The binder covers a patch of its target that runs from a helix into an extended loop, with hydrophobic and charged side chains lying close together. The target is a phosphate ABC transporter substrate-binding protein from a Gammaproteobacteria bacterium, possibly just one domain of it, and the binder is a helical miniprotein of 63 residues. All structures and outcomes here are computed, with designs ranked by a score for the predicted interface, and none has been checked by experiment.

Target sequence: MKKLRRNIVLMLGLWLGSISVQAGTVVVVNASNTAEISTSDIRNIFLAKTKTFSNGDPVIPVNKPIDDSVRSLFEQNILNKSAAQLKSYWSKLVFTGKAVPPRESETDEDVLKAIRKDPRAIGYIDEANLDETVRVAISF

Starting binder: DDDDFDDDFNFDEYPELAEEFLDAFSRFSVKNPDLSLEEFAEAQKVFRRAFRREVRRRRAEAQ

The two are predicted to dock like this:
């Protein structure tokens, strides 16, 4: 009885300690934004290939800083490009006058603030920081 | 209105310099979160003009 209870507690402790909270990452828009948003739409928006949501409304992409881990996941999993590829891409577009780069928000809270202020905004954050003012377009 | 960037300027001669100016603009953007979209776009034009001046300077040095 004693050994069985200790083994159950150890298994629960190992199970709880072995559960990595895999906090997801999410692309978010203003809760009032009802546009359908695919992964392809997001890629085109953040590469400045499209300037509107699928419904024709203007879009304002918001990035995190270059050293942000959520940005690294977004670039890899959504944009399918390395940081070096994106830097070369953007430097050409910006300095030939073809596009303005996405504004950068330092923190997930700053991304949420940008989305609250402007219903055209789209960004990405750690899922743990979601609130009711935004809607999840995709998880990644 | 016309800006100076729409000429036949060969941007591809100095790709590393362009990346340096992009990094500088990125840092500016983070430090100035309250700019309007119009102010942000104007600031980008200022960085673009500074890049062109530096390219012209480097071309002169390479002759």
């Amino acid at each position: 009885m004693k050994k069985l209870r200790r083994n159950i507690v150890l298994m629960l402790g190992l199970w709880l300690g072995s559960i990595s909270v895999q906090a997801g990452t999410v692309v978010v828009v203003n809760a009032s934004n009802t546009a359908e948003i695919s992964t392809s739409d997001i890629r085109n928006i953040f590469l400045a290939k499209t300037k509107t949501f699928s419904n024709g409304d203007p879009v304002i992409p918001v990035n995190k800083p270059i050293d942000d881990s959520v940005r690294s996941l977004f670039e890899q999993n959504i944009l399918n490009k390395s940081a070096a590829q994106l830097k070369s891409y953007w430097s050409k577009l910006v300095f030939t006058g073809k596009a303005v780069p996405p504004r950068e928000s330092e923190t997930d809270e700053d991304v949420l603030k940008a989305i609250r202020k402007d219903p055209r905004a789209i960004g990405y954050i750690d899922e743990a920081n979601l609130d009711e003012t935004v809607r999840v377009a995709i998880s990644f | 209105d016309d800006d100076d960037f729409d000429d036949d300027f060969n941007f591809d001669e100095y790709p590393e310099l362009a990346e340096e100016f992009l990094d500088a603009f990125s840092r500016f953007s983070v430090k100035n979160p309250d700019l309007s979209l119009e102010e942000f776009a104007e600031a980008q034009k200022v960085f673009r003009r500074a890049f062109r001046r530096e390219v012209r300077r480097r071309r002169a040095e390479a002759q």

At the start, the binder's second helix lies across the target from Lys87 to Glu106, and the loop after it hydrogen-bonds to target Arg103. Its third helix reaches target Ile60, Val94 and Phe95. All edits are to the binder. Each trial is compared with the reference, the best design so far, which is initially the starting binder.

## Trial 1: F11V+S29R+L35Q

F11V+S29R+L35Q underperforms the reference in silico. In the reference, binder Phe11 in the first helix rests against target Phe95 and Thr96, Ser29 hydrogen-bonds to the backbone of target Glu104, and the backbone of Leu35 bonds to target Arg103. The variant cannot be placed reliably, so its contacts are unknown and no single edit can be blamed.

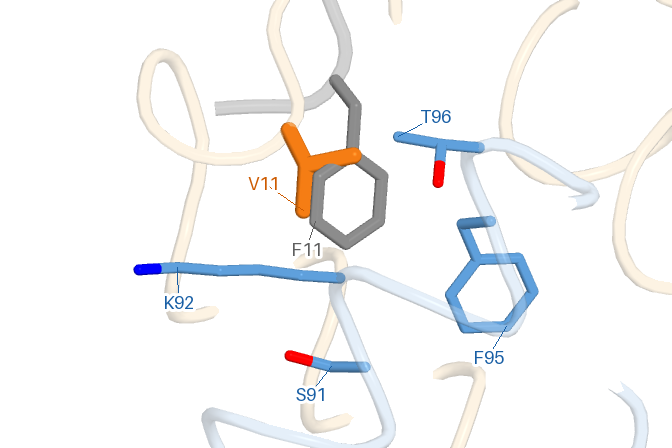
F11V beside target Ser91, Lys92, Phe95 and Thr96, with the old side chain in gray, the new one in orange and target residues in blue. These views use one predicted model apiece and draw its polar contacts as dashes; the text follows the consensus of the predictions, so the two can differ.

## Trial 2: F25M

With F25M, predicted binding is weaker. Binder Phe25, in the second helix, lies against target Pro101, whereas the methionine variant has no trustworthy pose. Aromatic rings stack well on proline, and a flexible chain is probably a poor substitute for that flat face.

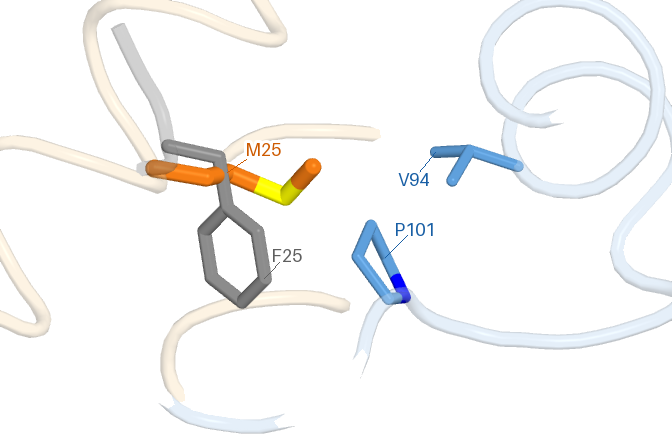
F25M with target Val94 and Pro101.

## Trial 3: F11Y+L22M+R48Y

F11Y+L22M+R48Y is far inferior by the score. Besides Phe11, it replaces binder Leu22, which sits against target Lys87, Trp90 and Ser91, and Arg48, which lies along target Phe95 and Gly97. All three helices change at their contact faces, and the model finds no dependable arrangement that could show which edit hurts.

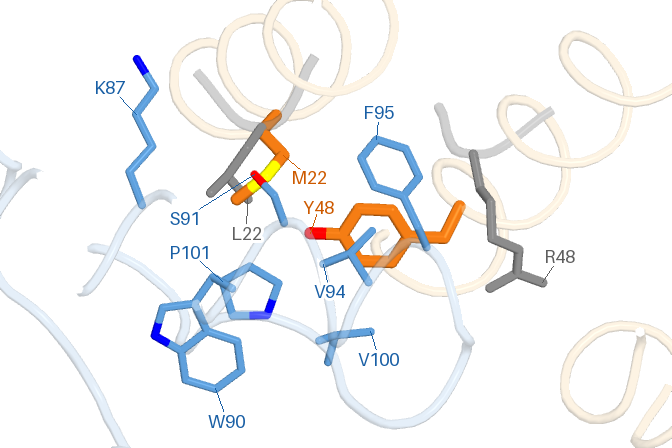
L22M and R48Y with target Lys87, Trp90, Ser91, Val94, Phe95, Val100 and Pro101.

## Trial 4: L37Q

L37Q outperforms the reference in silico by a wide margin. At the start of the binder's third helix, glutamine touches target Ile60 just as leucine did, while binder Ser36 loses its backbone hydrogen bond to target Arg103. These contacts do not explain the gain. Target Arg103, Asp118 and Arg120 are nearby, however, so a polar amide may suit this spot better than a purely hydrophobic chain. L37Q is carried forward.

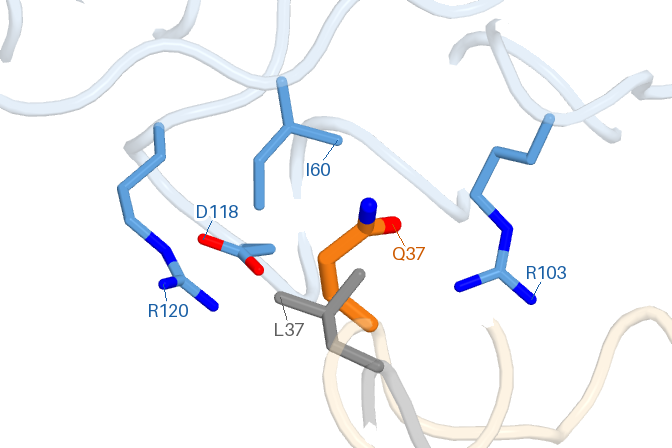
L37Q among target Ile60, Arg103, Asp118 and Arg120.

## Trial 5: A18V+F21W+R52L

A18V+F21W+R52L is computed to be unfavorable. Binder Val18 meets target Phe95 more fully than alanine did, Trp21 extends its predecessor's contact from target Phe95 to Val94, and Leu52 grazes the same Phe95. Meanwhile, binder Leu22 loses target Trp90 and Ser91, and the salt bridge to target Lys87 passes from binder Asp23 to Glu19. The added bulk may be pushing the second helix out of its seat.

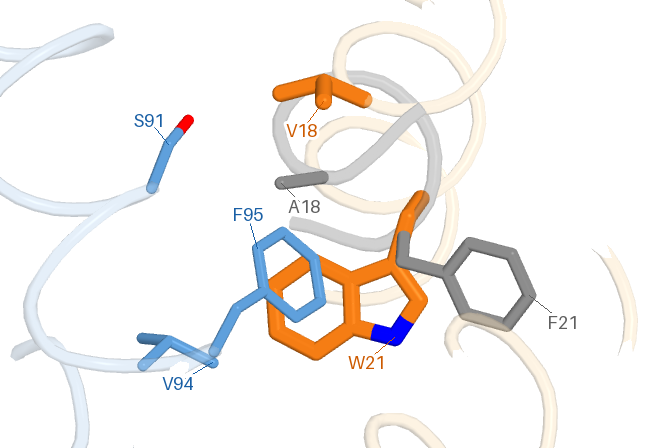
F21W and A18V facing target Ser91, Val94 and Phe95.

## Trial 6: N10T+V30R+L35V

Predicted binding is stronger with N10T+V30R+L35V. Binder Val30, at the end of the second helix, only touched target Glu104 and Glu106. Arg30 forms salt bridges with both and also reaches target Pro65. Position 10 has no steady contact before or after, Val35 keeps the backbone bond to target Arg103, and binder Gln37 gains a hydrogen bond to that arginine. Placing a positive charge by the glutamates is a plausible cause, though it is not tested alone. All three edits join the reference.

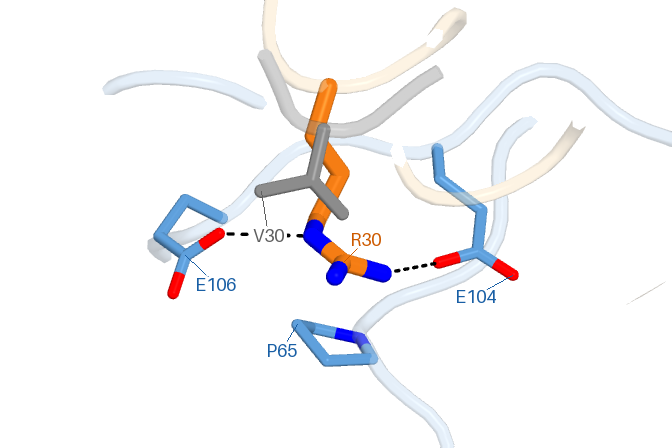
V30R with target Pro65, Glu104 and Glu106.

## Trial 7: D2E+D4E+F51L

D2E+D4E+F51L falls far below the reference by the score. Near the binder's N-terminus, Glu2 just brushes target Lys98 and Glu4 makes no steady contact. In the third helix, Leu51 still touches target Phe95, as Phe51 did. Yet binder Phe21 loses that residue, and binder Gln44 loses its hydrogen bond to the backbone of target Val94. The missing ring is the likeliest cause, although the edits come together.

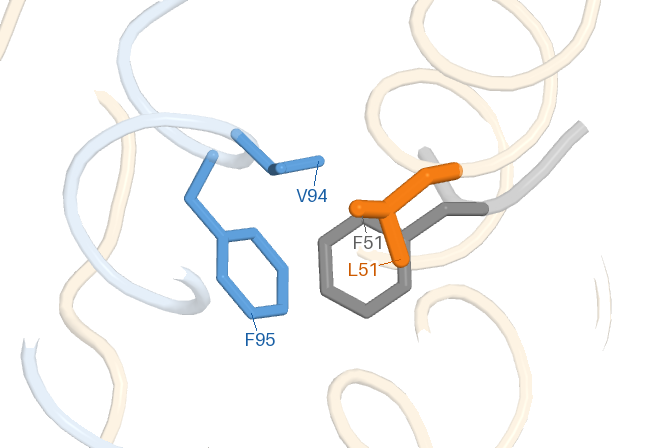
F51L next to target Val94 and Phe95.

## Trial 8: F51M

F51M is computed to be strongly unfavorable. Binder Met51 stays in contact with target Phe95, but the pose shifts: binder Phe21 slides from target Phe95 to Val94, and binder Phe40 leaves target Val100. This edit stands alone, so the loss belongs to position 51. Hydrophobicity is apparently not enough, and the rigid ring may hold the binder in register around target Phe95.

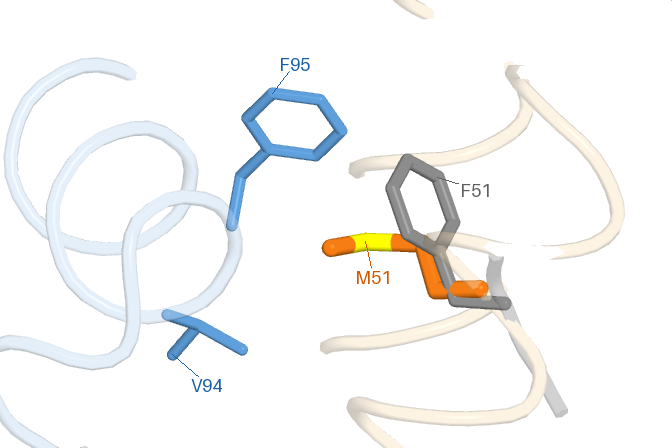
F51M next to target Val94 and Phe95.

## Trial 9: F11K+P33K+F47L

With F11K+P33K+F47L, predicted binding is much weaker. Binder Phe11 touches target Lys92 in the current reference, while Lys11 has no steady partner, and Leu47 gives up the faint contact of Phe47 with target Phe95. In the binder's loop, Lys33 trades proline's backbone bond to target Arg103 for a salt bridge with target Asp110. The pose moves, and binder Arg30 loses its salt bridge to target Glu106. The new charge pair evidently cannot offset the other changes.

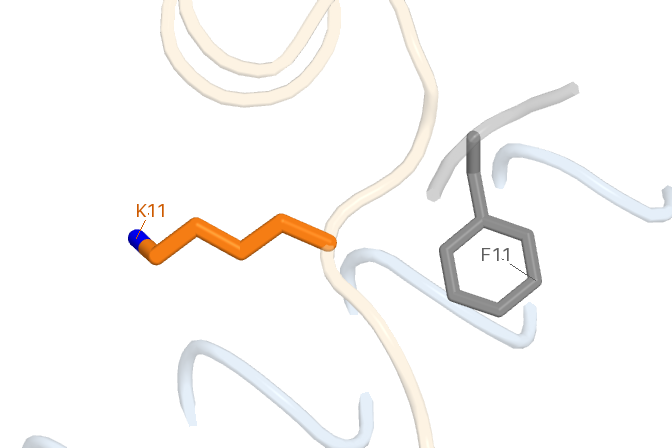
F11K, with the old binder laid onto the new pose and no target residue close enough to be drawn.

## Trial 10: D2M+F25Y+R48Y

D2M+F25Y+R48Y is inferior by the score. Binder position 2 stays clear of the target. Tyr25 keeps the ring against target Pro101, hydrogen-bonds to its backbone and reaches target Val100. Tyr48 bonds to the backbone of target Gly97 but lacks the contact that Arg48 made with target Phe95. Binder Phe21 also slips off Phe95, and the salt bridges of binder Asp23 to target Lys87 and binder Asp34 to target Lys117 disappear. The added hydrogen bonds seem to come at the expense of the surrounding fit.

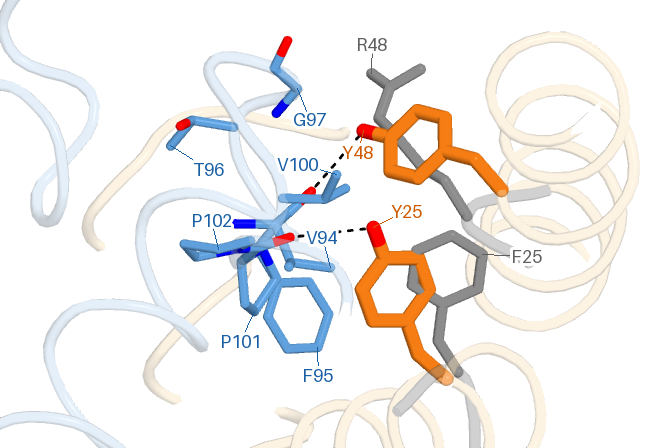
R48Y and F25Y along target Val94, Phe95, Thr96, Gly97, Val100, Pro101 and Pro102.

## Trial 11: R52K

R52K leaves predicted binding essentially unchanged. Neither side chain at this third-helix position touches the target steadily, and the positive charge is preserved, so the interface has little to respond to. The reference keeps Arg52.

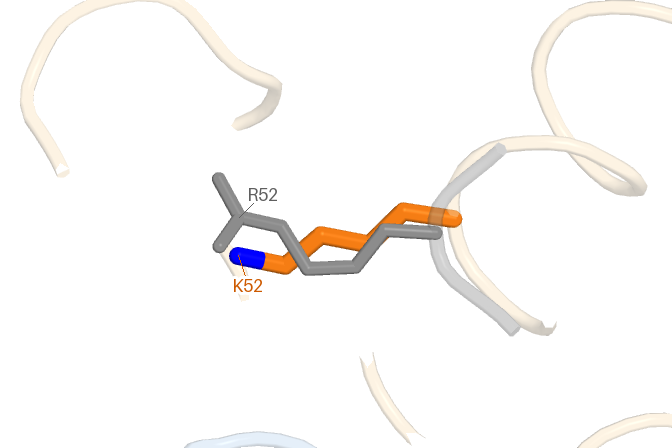
R52K, with no target residue near enough to be drawn.

## Trial 12: F40H+Q44F+V55A

F40H+Q44F+V55A is superior by the score. Binder Phe40 lay against target Val100, Pro102 and Arg103. His40 keeps the arginine contact and hydrogen-bonds to the backbone of target Pro101. One turn along the helix, Phe44 gives up glutamine's bond to the backbone of target Val94 but spans target Val94, Phe95 and Pro101. Position 55 remains away from the target. A polar ring beside exposed backbone and a hydrophobic ring on a nonpolar patch both make chemical sense, but their shares cannot be separated here. All three edits are carried forward.

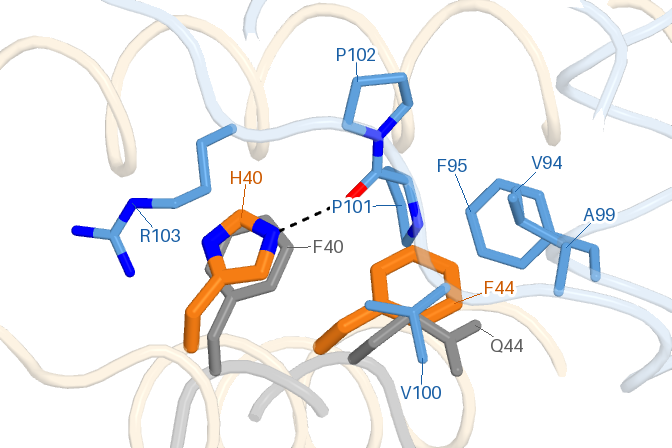
F40H and Q44F with target Val94, Phe95, Ala99, Val100, Pro101, Pro102 and Arg103.

## Trial 13: R30V+V35L+F44Q

R30V+V35L+F44Q, which restores three starting residues, is about level with the reference in silico. Binder Val30 touches target Pro65 and Glu106 without arginine's salt bridges, Leu35 keeps the backbone bond to target Arg103, and Gln44 retains target Val94 and Pro101 but not Phe95. Arg30 and Phe44 therefore look dispensable in this background, unless the edits offset one another. This hints that His40 matters to the previous gain, without isolating it. The reference is unchanged.

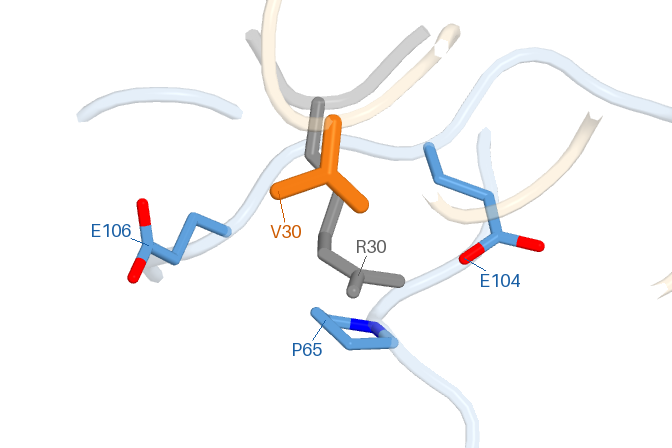
R30V with target Pro65, Glu104 and Glu106.

## Trial 14: R30H+Q37M+H40V

R30H+Q37M+H40V underperforms heavily in silico. It replaces binder Arg30 at the target's glutamates, Gln37 against target Ile60 and Arg103, and His40 at the backbone of target Pro101. No reliable pose emerges. Since losing Arg30 was tolerated in trial 13, suspicion falls on the two nonpolar replacements near target Arg103, though His30 could also contribute.

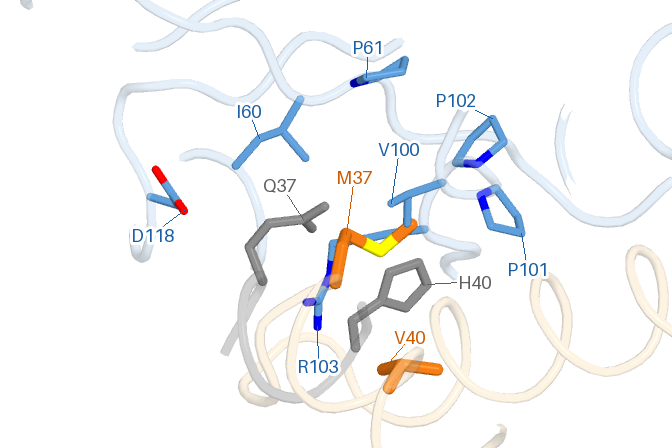
Q37M and H40V, with the variant laid onto the earlier design's pose, near target Ile60, Pro61, Val100, Pro101, Pro102, Arg103 and Asp118.

## Trial 15: R52K

R52K, made on the current reference, is computed to be unfavorable. Binder Arg52 now skims target Phe95, while lysine makes no steady contact, and binder Ser26 fits less closely against target Glu104. These small differences explain the drop only tentatively, but comparison with trial 11 shows that an edit's effect can depend on its background.

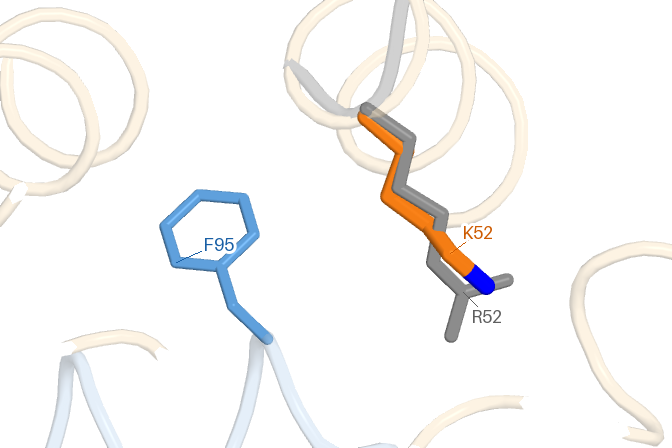
R52K near target Phe95.

## Trial 16: D6K+F51I+R52F

Predicted binding is weaker with D6K+F51I+R52F. Binder Lys6 comes just within reach of target Phe95, and Phe52 touches it as lightly as arginine did. Ile51 loses the contact that Phe51 made there. Binder Phe21 again moves from target Phe95 to Val94, and binder Leu22 leaves target Pro101. A ring at position 52 apparently does not replace the one at 51, although no edit is isolated. The reference stands.

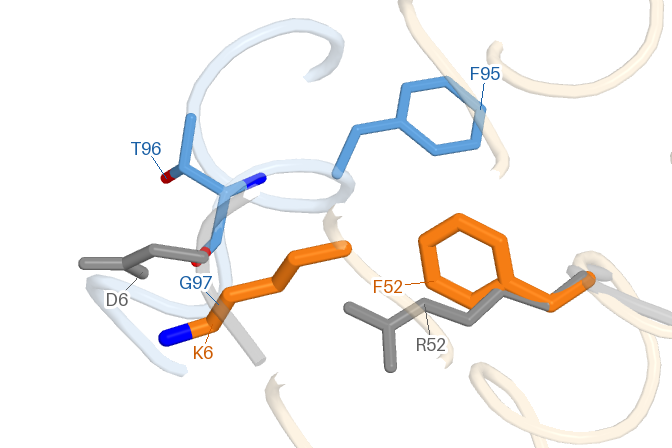
D6K and R52F, with the old binder laid onto the new pose, near target Phe95, Thr96 and Gly97.

## What the target wants

The best design overall comes from trial 12 and carries N10T+V30R+L35V+L37Q+F40H+Q44F+V55A. It is far superior to the start by the score, and its interface is predicted with confidence.

Final binder: DDDDFDDDFTFDEYPELAEEFLDAFSRFSRKNPDVSQEEHAEAFKVFRRAFRREARRRRAEAQ

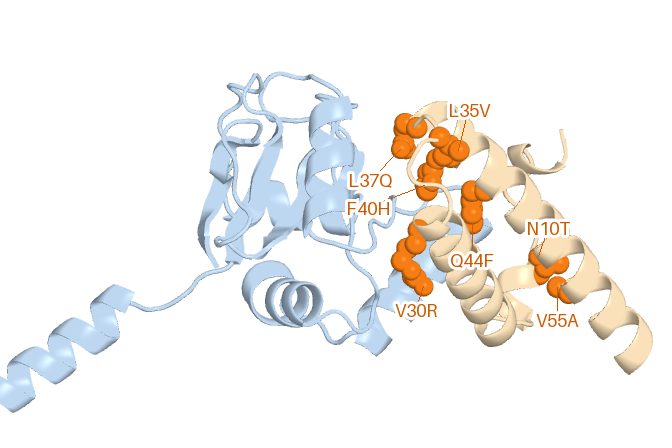
The whole final complex, with the target in pale blue, the binder in pale orange and the side chains that differ from the start as orange spheres.

The predictions favor a close hydrophobic fit around target Phe95 and Pro101. Single edits support phenylalanine at binder positions 51 and 25. Grouped edits suggest, less firmly, keeping binder Phe11, Phe21, Leu22 and Arg48, with a small residue at 18.

Near target Arg103, the predictions favor polar side chains: most clearly glutamine at binder position 37 and probably histidine at 40, alongside backbone hydrogen bonds from the binder's loop. Binder Asp23 pairs with target Lys87, and binder Ser26 and Ser29 hydrogen-bond to target Glu104. Binder Arg30 suits the target's glutamates and Phe44 its nonpolar patch, but neither appears essential.

The changes to avoid, by these predictions, are replacing the rings at binder positions 25 and 51 with nonaromatic chains, crowding the second helix against target Phe95, and making positions 37 and 40 nonpolar together. A new hydrogen bond or salt bridge is not expected to help if it comes with a disturbed fit around target Phe95.